# Editing a minibinder against a BlaI/MecI/CopY family regulator

The starting design is a helical minibinder of 81 residues, set against a largely β-strand surface of its target, a BlaI/MecI/CopY family transcriptional regulator from Anaerobutyricum. All structures and outcomes here are computed predictions, unverified by experiment.

Target sequence, possibly one domain of the protein: MPRGKAKLTNSEREILETMWEYGESITATNLAKVSTSKTWKTSSVHLLINSLLNKDYIEVVGFEKTTKNYARKFQPVLPKTEFILTEILDAFNNSTGELFDSLIAMSSKEELISAKAKIEEKLK

Starting binder sequence: SPEEIAEQARRLFEAILEMEPDNPEEAIEMFEEIFENQIRRLIRARRAGLISEEEFKKALKKARLTYEEFVKKFLERRKRQ

Structure prediction before any mutation:
């Protein structure tokens, strides 16, 4: 998630969640079709897609032929796990120290031993 | 990496040519969208510290040349039809 970008609305967040669940790139029409419990109107799907594109939360990754012309295919810029991490970092005011402190406090001894090895490998 | 970003963009450019779009304005818009997406990916990589400023500038120049190459290929193929 780009830092300093506008916050997501509830509808925009719902669309991102649907895209992550879908698991591959999707057209706006198919997104509306698979969004079974949405709070946003189907007629708004293109506006919401364009808003997410402008905010750099989703990107065009292909095209699909339709009966009339071509439809853009979209996917989230970040996998869901990385998106959640950026939100956590934002909540910690981008202080990785506080995040690491919290993770250490929550971790088992076994997890800490594993993390130590991974940290040492990364620092080489 | 810039190479992976460029390769993905090239694959999309080639796919558009293979589709043989009927409407030239629509086809050029699709090429522009691929180019803009490539630029956004490069900007994200630069902001994340994954590439240097020099690598970023080089990748931008190459991205524009590739976009221009495919627009030219598309227009030339239409003249032969």
């Amino acid at each position: 998630m780009p830092r300093g970008k506008a916050k997501l609305t509830n509808s925009e967040r719902e669309i991102l969640e649907t895209m992550w669940e879908y698991g591959e790139s999707i057209t706006a029409t198919n997104l509306a079709k698979v969004s079974t419990s949405k709070t946003w109107k189907t007629s708004s799907v293109h506006l919401l897609i364009n808003s997410l594109l402008n905010k750099d939360y989703i990107e065009v990754v292909g095209f699909e032929k339709t009966t009339k012309n071509y439809a853009r295919k979209f996917q989230p810029v970040l996998p869901k796990t990385e998106f959640i991490l950026t939100e956590i970092l934002d909540a910690f005011n981008n202080s990785t120290g506080e995040l690491f402190d919290s993770l250490i406090a929550m971790s088992s001894k076994e997890e800490l031993i594993s993390a130590k090895a991974k940290i040492e490998e990364k620092l080489k | 990496s810039p190479e992976e970003i460029a390769e993905q963009a090239r694959r999309l450019f080639e796919a558009i040519l293979e589709m043989e779009p009927d409407n030239p304005e629509e086809a050029i818009e699709m090429f522009e969208e691929i180019f803009e997406n490539q630029i956004r990916r490069l900007i994200r990589a630069r902001r994340a510290g994954l590439i240097s400023e020099e690598e970023f500038k080089k990748a931008l120049k190459k991205a524009r040349l590739t976009y221009e190459e495919f627009v030219k290929k598309f227009l030339e193929r239409r003249k032969r039809q």

From the binder's first helix, Leu12 rests on target Val61, Ile16 on Phe63, and Met19 on Phe63 and Tyr70. From its second helix, Met30 and Ile34 join this hydrophobic patch, Asn37 hydrogen-bonds to the target backbone, and Glu33, Arg41 and Arg44 form salt bridges. Each candidate is made from the best design so far, called the template, and compared with it.

## Candidate 1

With glutamate 26 to asparagine and isoleucine 34 to arginine, the binder is predicted to rank far below the template. In the template's second helix, Glu26 lies against target Asn69 and Ile34 against Phe63. The candidate cannot be placed reliably. A charge in the hydrophobic patch is a plausible cause, though the two edits are not separated.

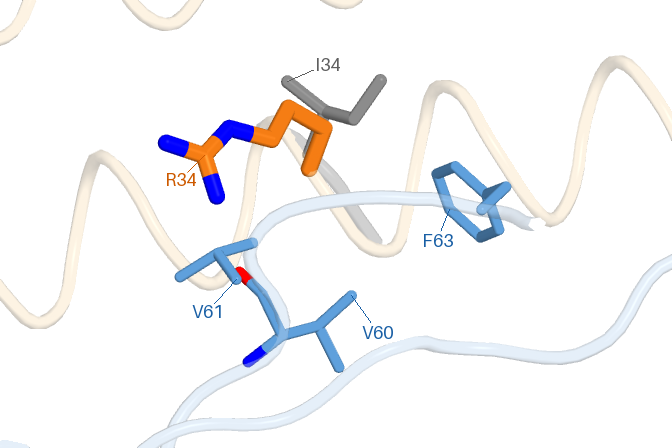
Isoleucine 34 to arginine, overlaid on the template's pose, with the old side chain gray, the new one orange, and target Val60, Val61 and Phe63 blue. Each close-up shows one of several predicted models, with close polar atoms joined by dashes; only those that persist from model to model count as bonds in the text.

## Candidate 2

Modeled here are glutamate 33 to aspartate and lysine 62 to aspartate, which appear to leave binding about the same. Binder Glu33 contacts target Val60 and forms a salt bridge with Arg72, whereas the shorter Asp33 only grazes Phe63 and Arg72. Binder position 62, in the third helix, makes no lasting contact either way. The bridge seems dispensable, but neither edit is kept.

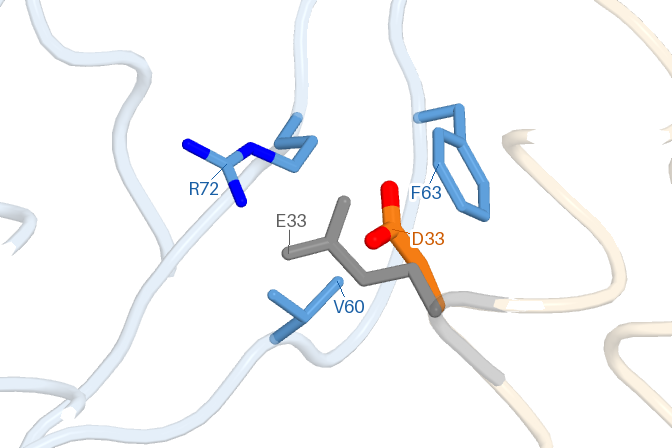
Glutamate 33 to aspartate, with target Val60, Phe63 and Arg72.

## Candidate 3

For arginine 44 to proline and arginine 47 to methionine, the prediction flags a large affinity loss. Binder Arg44 pairs with target Asp56 and Glu59 and leans on Val77, while Arg47 has no regular partner. No dependable pose emerges. Proline removes the bridging charge and may also distort the second helix.

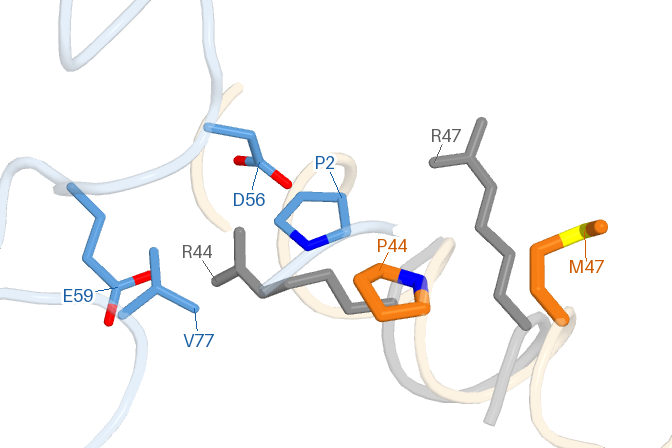
Arginine 44 to proline and arginine 47 to methionine, overlaid on the template's pose near target Asp56, Glu59 and Val77.

## Candidate 4

Relative to the template, leucine 12 to asparagine and arginine 41 to lysine greatly weaken the predicted association. The binder's placement becomes uncertain. Polar asparagine probably suits target Val61 less well than leucine does, and lysine, although positive, may not reproduce arginine's salt bridge to target Glu59. Either edit could be responsible.

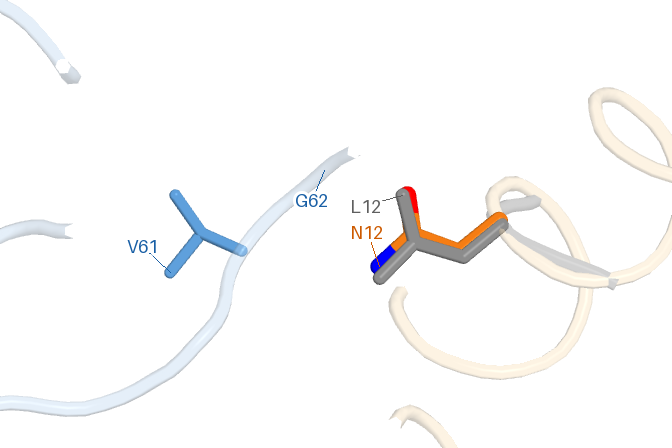
Leucine 12 to asparagine, overlaid on the template's pose near target Val61 and Gly62.

## Candidate 5

The expected effect of arginine 44 to tyrosine on affinity is strongly detrimental. This edit alone leaves the binder without a credible pose. Tyrosine is large and can hydrogen-bond, but it lacks the positive charge that target Asp56 and Glu59 appear to require.

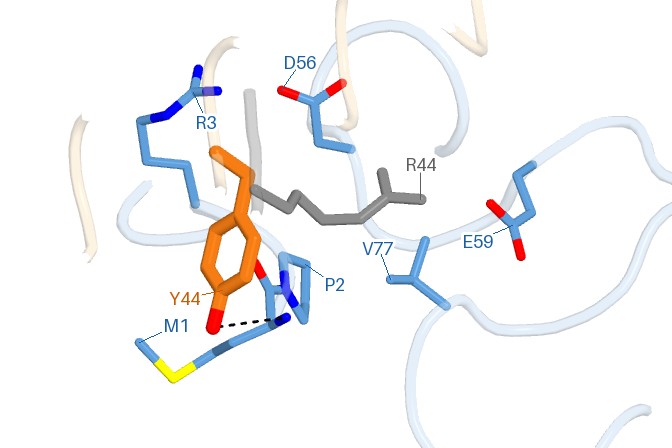
Arginine 44 to tyrosine, with target residues including Asp56, Glu59 and Val77.

## Candidate 6

With arginine 44 to leucine, the binder is predicted to fall far below the template. Leucine favors helices and could in principle cover target Val77, yet the pose is again unresolved. Helix distortion is therefore an unlikely common explanation at binder position 44, whereas lost salt bridges fit proline, tyrosine and leucine alike.

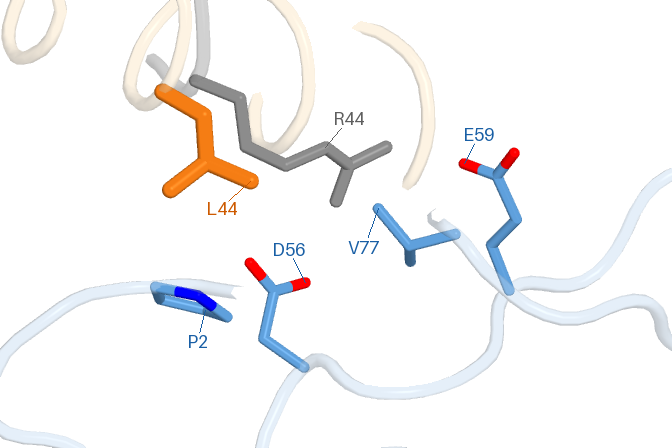
Arginine 44 to leucine, overlaid on the template's pose near target Asp56, Glu59 and Val77.

## Candidate 7

Modeled next are leucine 12 to phenylalanine and isoleucine 16 to glutamine, which appear to impair binding. Phe12 reaches beyond target Val61 to Gly62 and Lys73, but Gln16 only brushes Phe63 and Tyr70.

Elsewhere, binder Gln8 and Asn37 gain hydrogen bonds to target Gln75 and Glu59, respectively, and Met19 trades target Phe63 for Lys65. Binder Glu33 loses its packing against Arg72, and Arg41 its bridge to Glu59. The new contacts apparently cannot repay these losses.

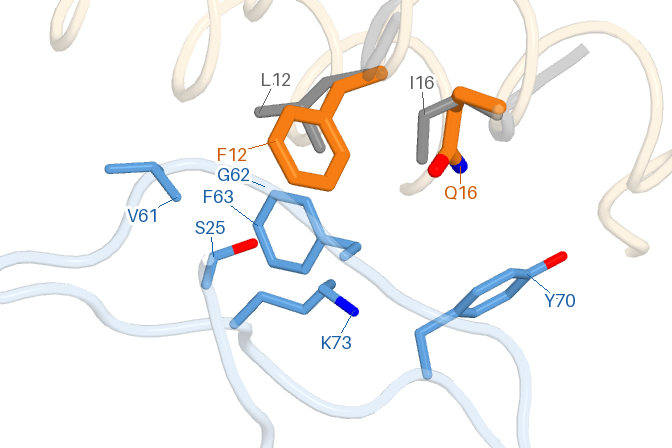
Leucine 12 to phenylalanine and isoleucine 16 to glutamine, with the old binder overlaid on the new pose near target Val61, Gly62, Phe63, Tyr70 and Lys73.

## Candidate 8

For glutamate 26 to glutamine and glutamate 33 to aspartate, the prediction flags an affinity gain. Gln26 keeps the contact with target Asn69, adds packing against Tyr70 and hydrogen-bonds to that residue's backbone. Asp33 again gives up the bridge to target Arg72. Closer engagement of Tyr70 may explain the gain, but neither edit is tested alone. This candidate becomes the template.

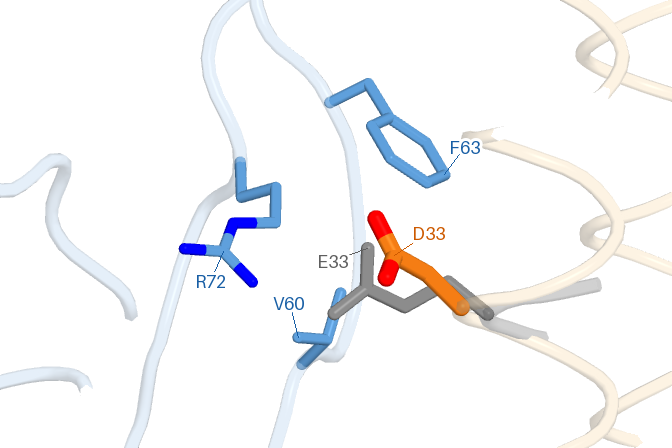
Glutamate 33 to aspartate, beside target Val60, Phe63 and Arg72.

## Candidate 9

Relative to the new template, methionine 19 to isoleucine and arginine 40 to phenylalanine sharply weaken the computed association. In the template, Met19 lies on target Tyr70 and Arg40 hydrogen-bonds to the backbone of target Leu53. The candidate has no trustworthy pose. Branched isoleucine may lack methionine's reach, and a phenylalanine side chain cannot supply that hydrogen bond.

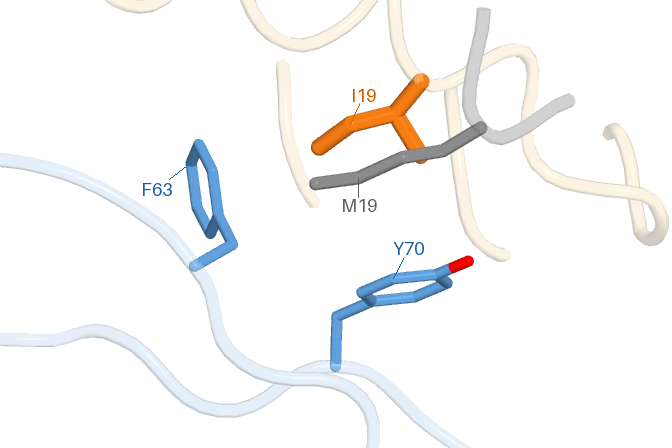
Methionine 19 to isoleucine, with target Phe63 and Tyr70.

## Candidate 10

The expected effect of methionine 30 to serine and arginine 41 to glutamate on affinity is severely detrimental. No reliable complex results, and both edits are suspect. Serine is probably too small to cover target Phe63 and Tyr70 as methionine does, while glutamate puts a like charge opposite target Glu59.

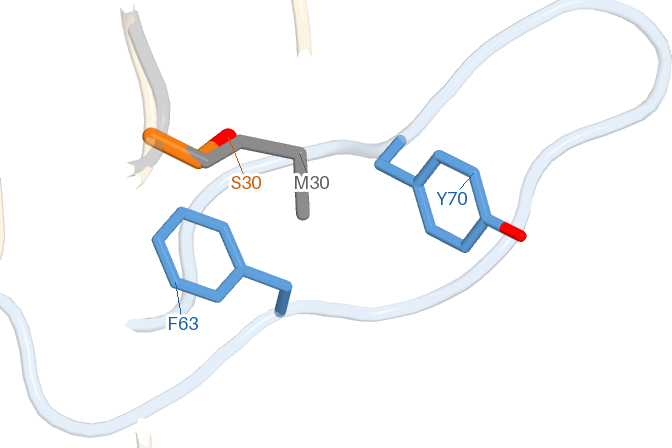
Methionine 30 to serine, overlaid on the template's pose near target Phe63 and Tyr70.

## Candidate 11

With glutamine 38 to histidine and lysine 61 to arginine, the binder is predicted to rank above the template. These positions lie in its second and third helices, and neither touches the target consistently before or after editing. The contacts do not explain the gain. Both edits pass into the template.

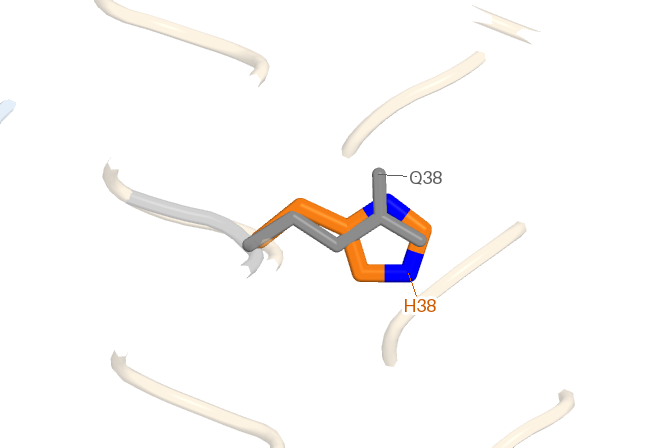
Glutamine 38 to histidine, with no target residue near enough to draw.

## Candidate 12

This model carries glutamine 26 to arginine and methionine 30 to leucine, which appear to impair binding greatly. In the template, Gln26 engages target Asn69 and Tyr70, and Met30 covers Phe63 and Tyr70. The candidate finds no convincing placement. Arginine may be too long or repelled by target Arg72, or branched leucine may fit the rings less well than flexible methionine.

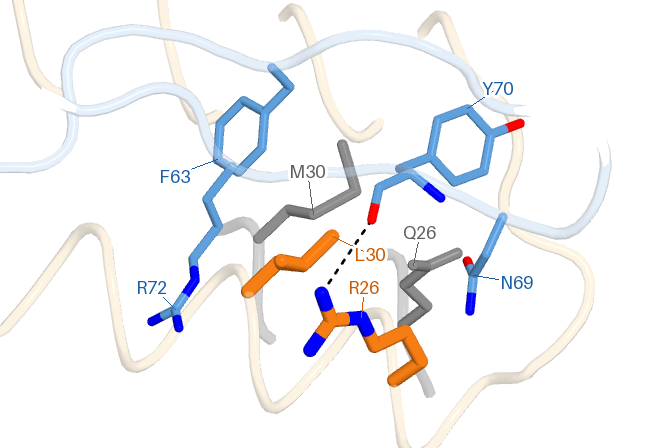
Glutamine 26 to arginine and methionine 30 to leucine, with target Phe63, Asn69, Tyr70 and Arg72.

## Candidate 13

For glutamine 26 to glutamate, the prediction signals little change in affinity. The restored glutamate keeps glutamine's contacts with target Asn69 and Tyr70, including the backbone hydrogen bond. The amide thus seems unnecessary in this background, which cautions against crediting it alone for candidate 8. The template retains Gln26.

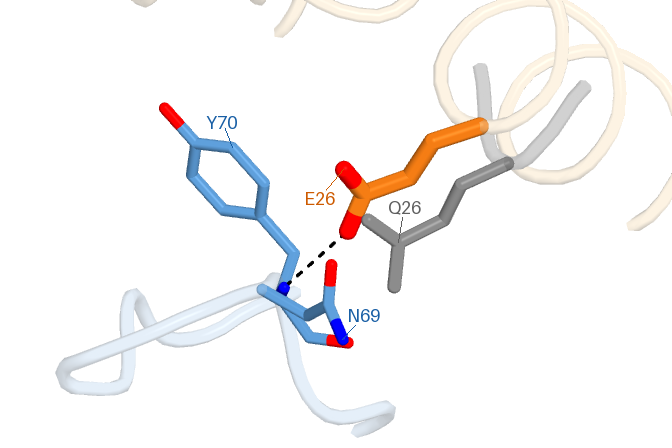
Glutamine 26 to glutamate, with target Asn69 and Tyr70.

## Candidate 14

Relative to the template, leucine 12 to methionine and asparagine 37 to tryptophan leave the predicted association much the same. Met12 still covers target Val61. Trp37 exchanges the hydrogen bond to the backbone of target Val60 for packing and a hydrogen bond with Glu59, while binder Asp33 settles against Val60. These changes may balance, and the template stands.

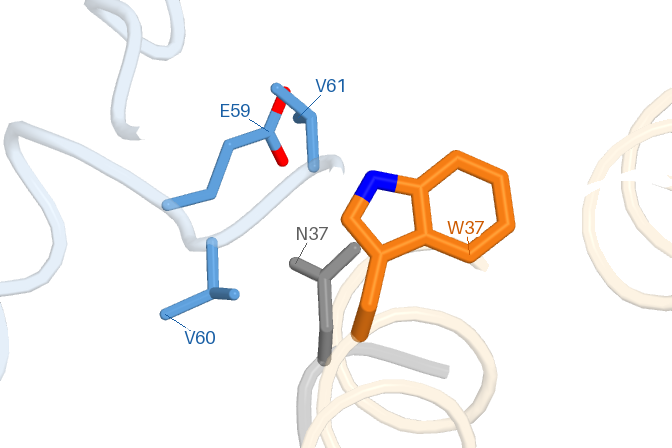
Asparagine 37 to tryptophan, with target Glu59, Val60 and Val61.

## Candidate 15

The expected effect of leucine 12 to phenylalanine and isoleucine 16 to phenylalanine on affinity is strongly detrimental. Phe12 spreads over target Val60, Val61 and Phe63, Phe16 meets Tyr70 instead of Phe63, and binder Met19 gains target Lys65. As in candidate 7, added contacts do not ensure a better fit. The rings may be too bulky for this patch.

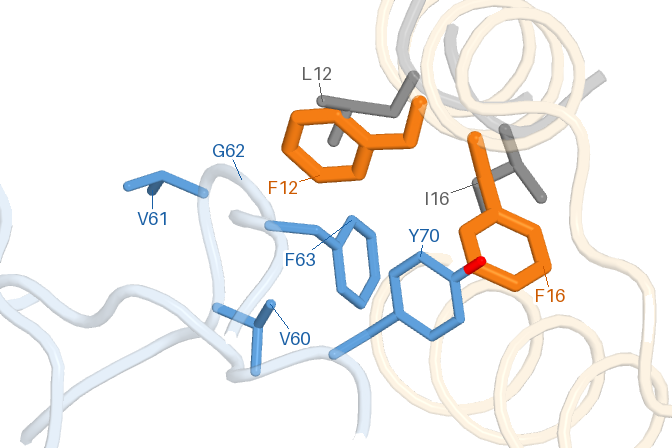
Leucine 12 and isoleucine 16, each to phenylalanine, with target Val60, Val61, Phe63 and Tyr70.

## Candidate 16

With asparagine 37 to threonine, the binder is predicted to rank above the template. Threonine preserves the hydrogen bond to the backbone of target Val60 and adds packing against Glu59. Binder Pro21, in a loop, now meets target Tyr70, and Asp33 rests against Val60 and Arg72. A compact side chain bearing both hydroxyl and methyl groups may let the helix sit closer. The edit joins the template.

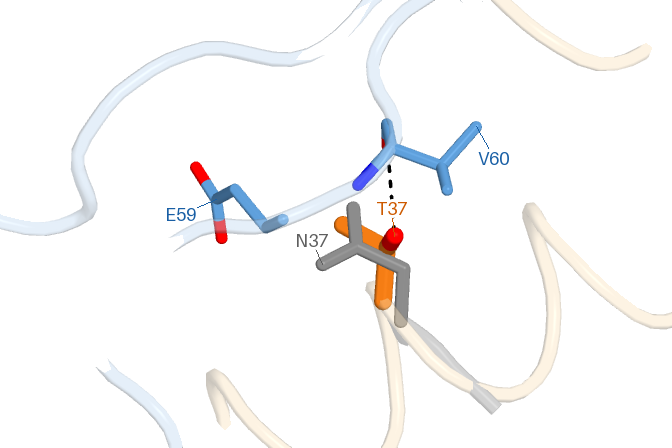
Asparagine 37 to threonine, with target Glu59 and Val60.

## Candidate 17

Modeled here are leucine 12 to isoleucine and glutamine 26 to asparagine, which appear to leave binding essentially unaffected. Ile12 still contacts target Val61, while the shorter Asn26 loses Tyr70 but hydrogen-bonds to Asn69. Binder Ile34 gains target Val60, and Asp33 loses its packing on Arg72. The exchanges seem to cancel, and neither edit is kept.

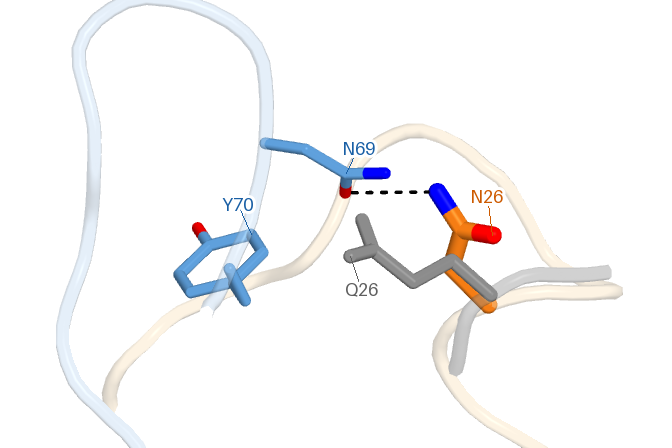
Glutamine 26 to asparagine, with target Asn69 and Tyr70.

## Candidate 18

For phenylalanine 13 to leucine and isoleucine 16 to valine, the prediction signals no appreciable change in affinity. Binder position 13 has no persistent target contact in either form. Valine, branched like isoleucine, still sits on target Phe63, which probably explains the tolerance. The template is unchanged.

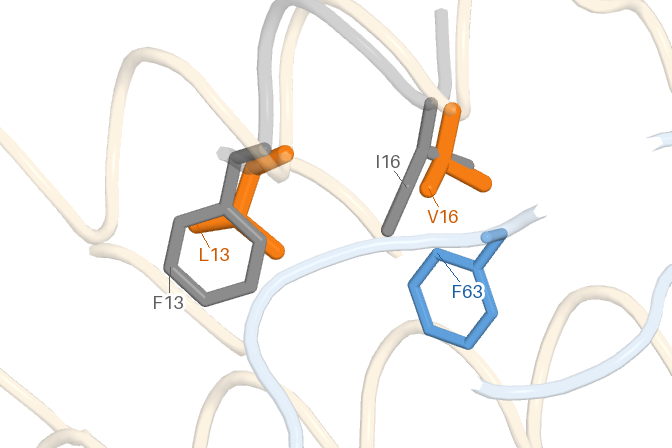
Phenylalanine 13 to leucine and isoleucine 16 to valine, with target Phe63.

## What the target wants from a binder

The best design is candidate 16, which has a confidently modeled interface and is predicted to rank far above the start. It carries glutamate 26 to glutamine, glutamate 33 to aspartate, asparagine 37 to threonine, glutamine 38 to histidine and lysine 61 to arginine.

Final binder sequence: SPEEIAEQARRLFEAILEMEPDNPEQAIEMFEDIFETHIRRLIRARRAGLISEEEFKKALRKARLTYEEFVKKFLERRKRQ

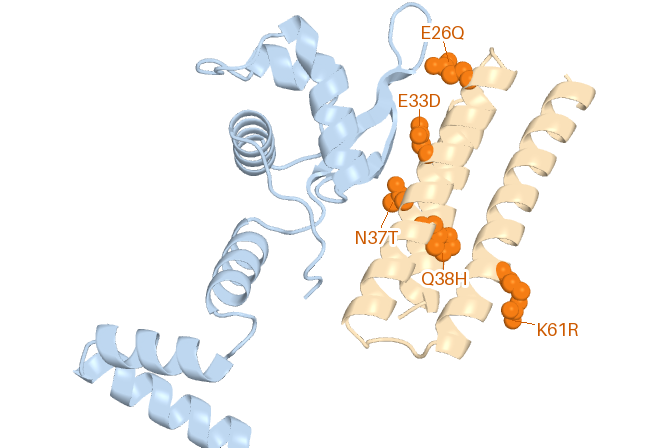
The whole final complex, with the target pale blue, the binder pale orange, and side chains that differ from the start as orange spheres.

The predictions favor nonaromatic hydrophobic side chains over target Val61, Phe63 and Tyr70, supplied by binder Leu12, Ile16, Met19, Met30 and Ile34. Methionine or isoleucine appears acceptable at 12, and valine at 16. They also favor arginines at binder positions 40, 41 and 44, facing target Asp56 and Glu59, with the clearest evidence for Arg44. Between these regions, threonine at 37 is preferred, combining packing with a hydrogen bond to the target backbone. At binder position 26, glutamine, glutamate or asparagine can engage the target loop at Asn69, while position 33 needs no salt bridge.

The predictions argue most directly against removing the charge at binder position 44. On the weaker evidence of paired edits, they also disfavor replacing Arg40, Arg41, Met19 or Met30, placing arginine at 26, and introducing polar residues or bulky rings into the hydrophobic patch.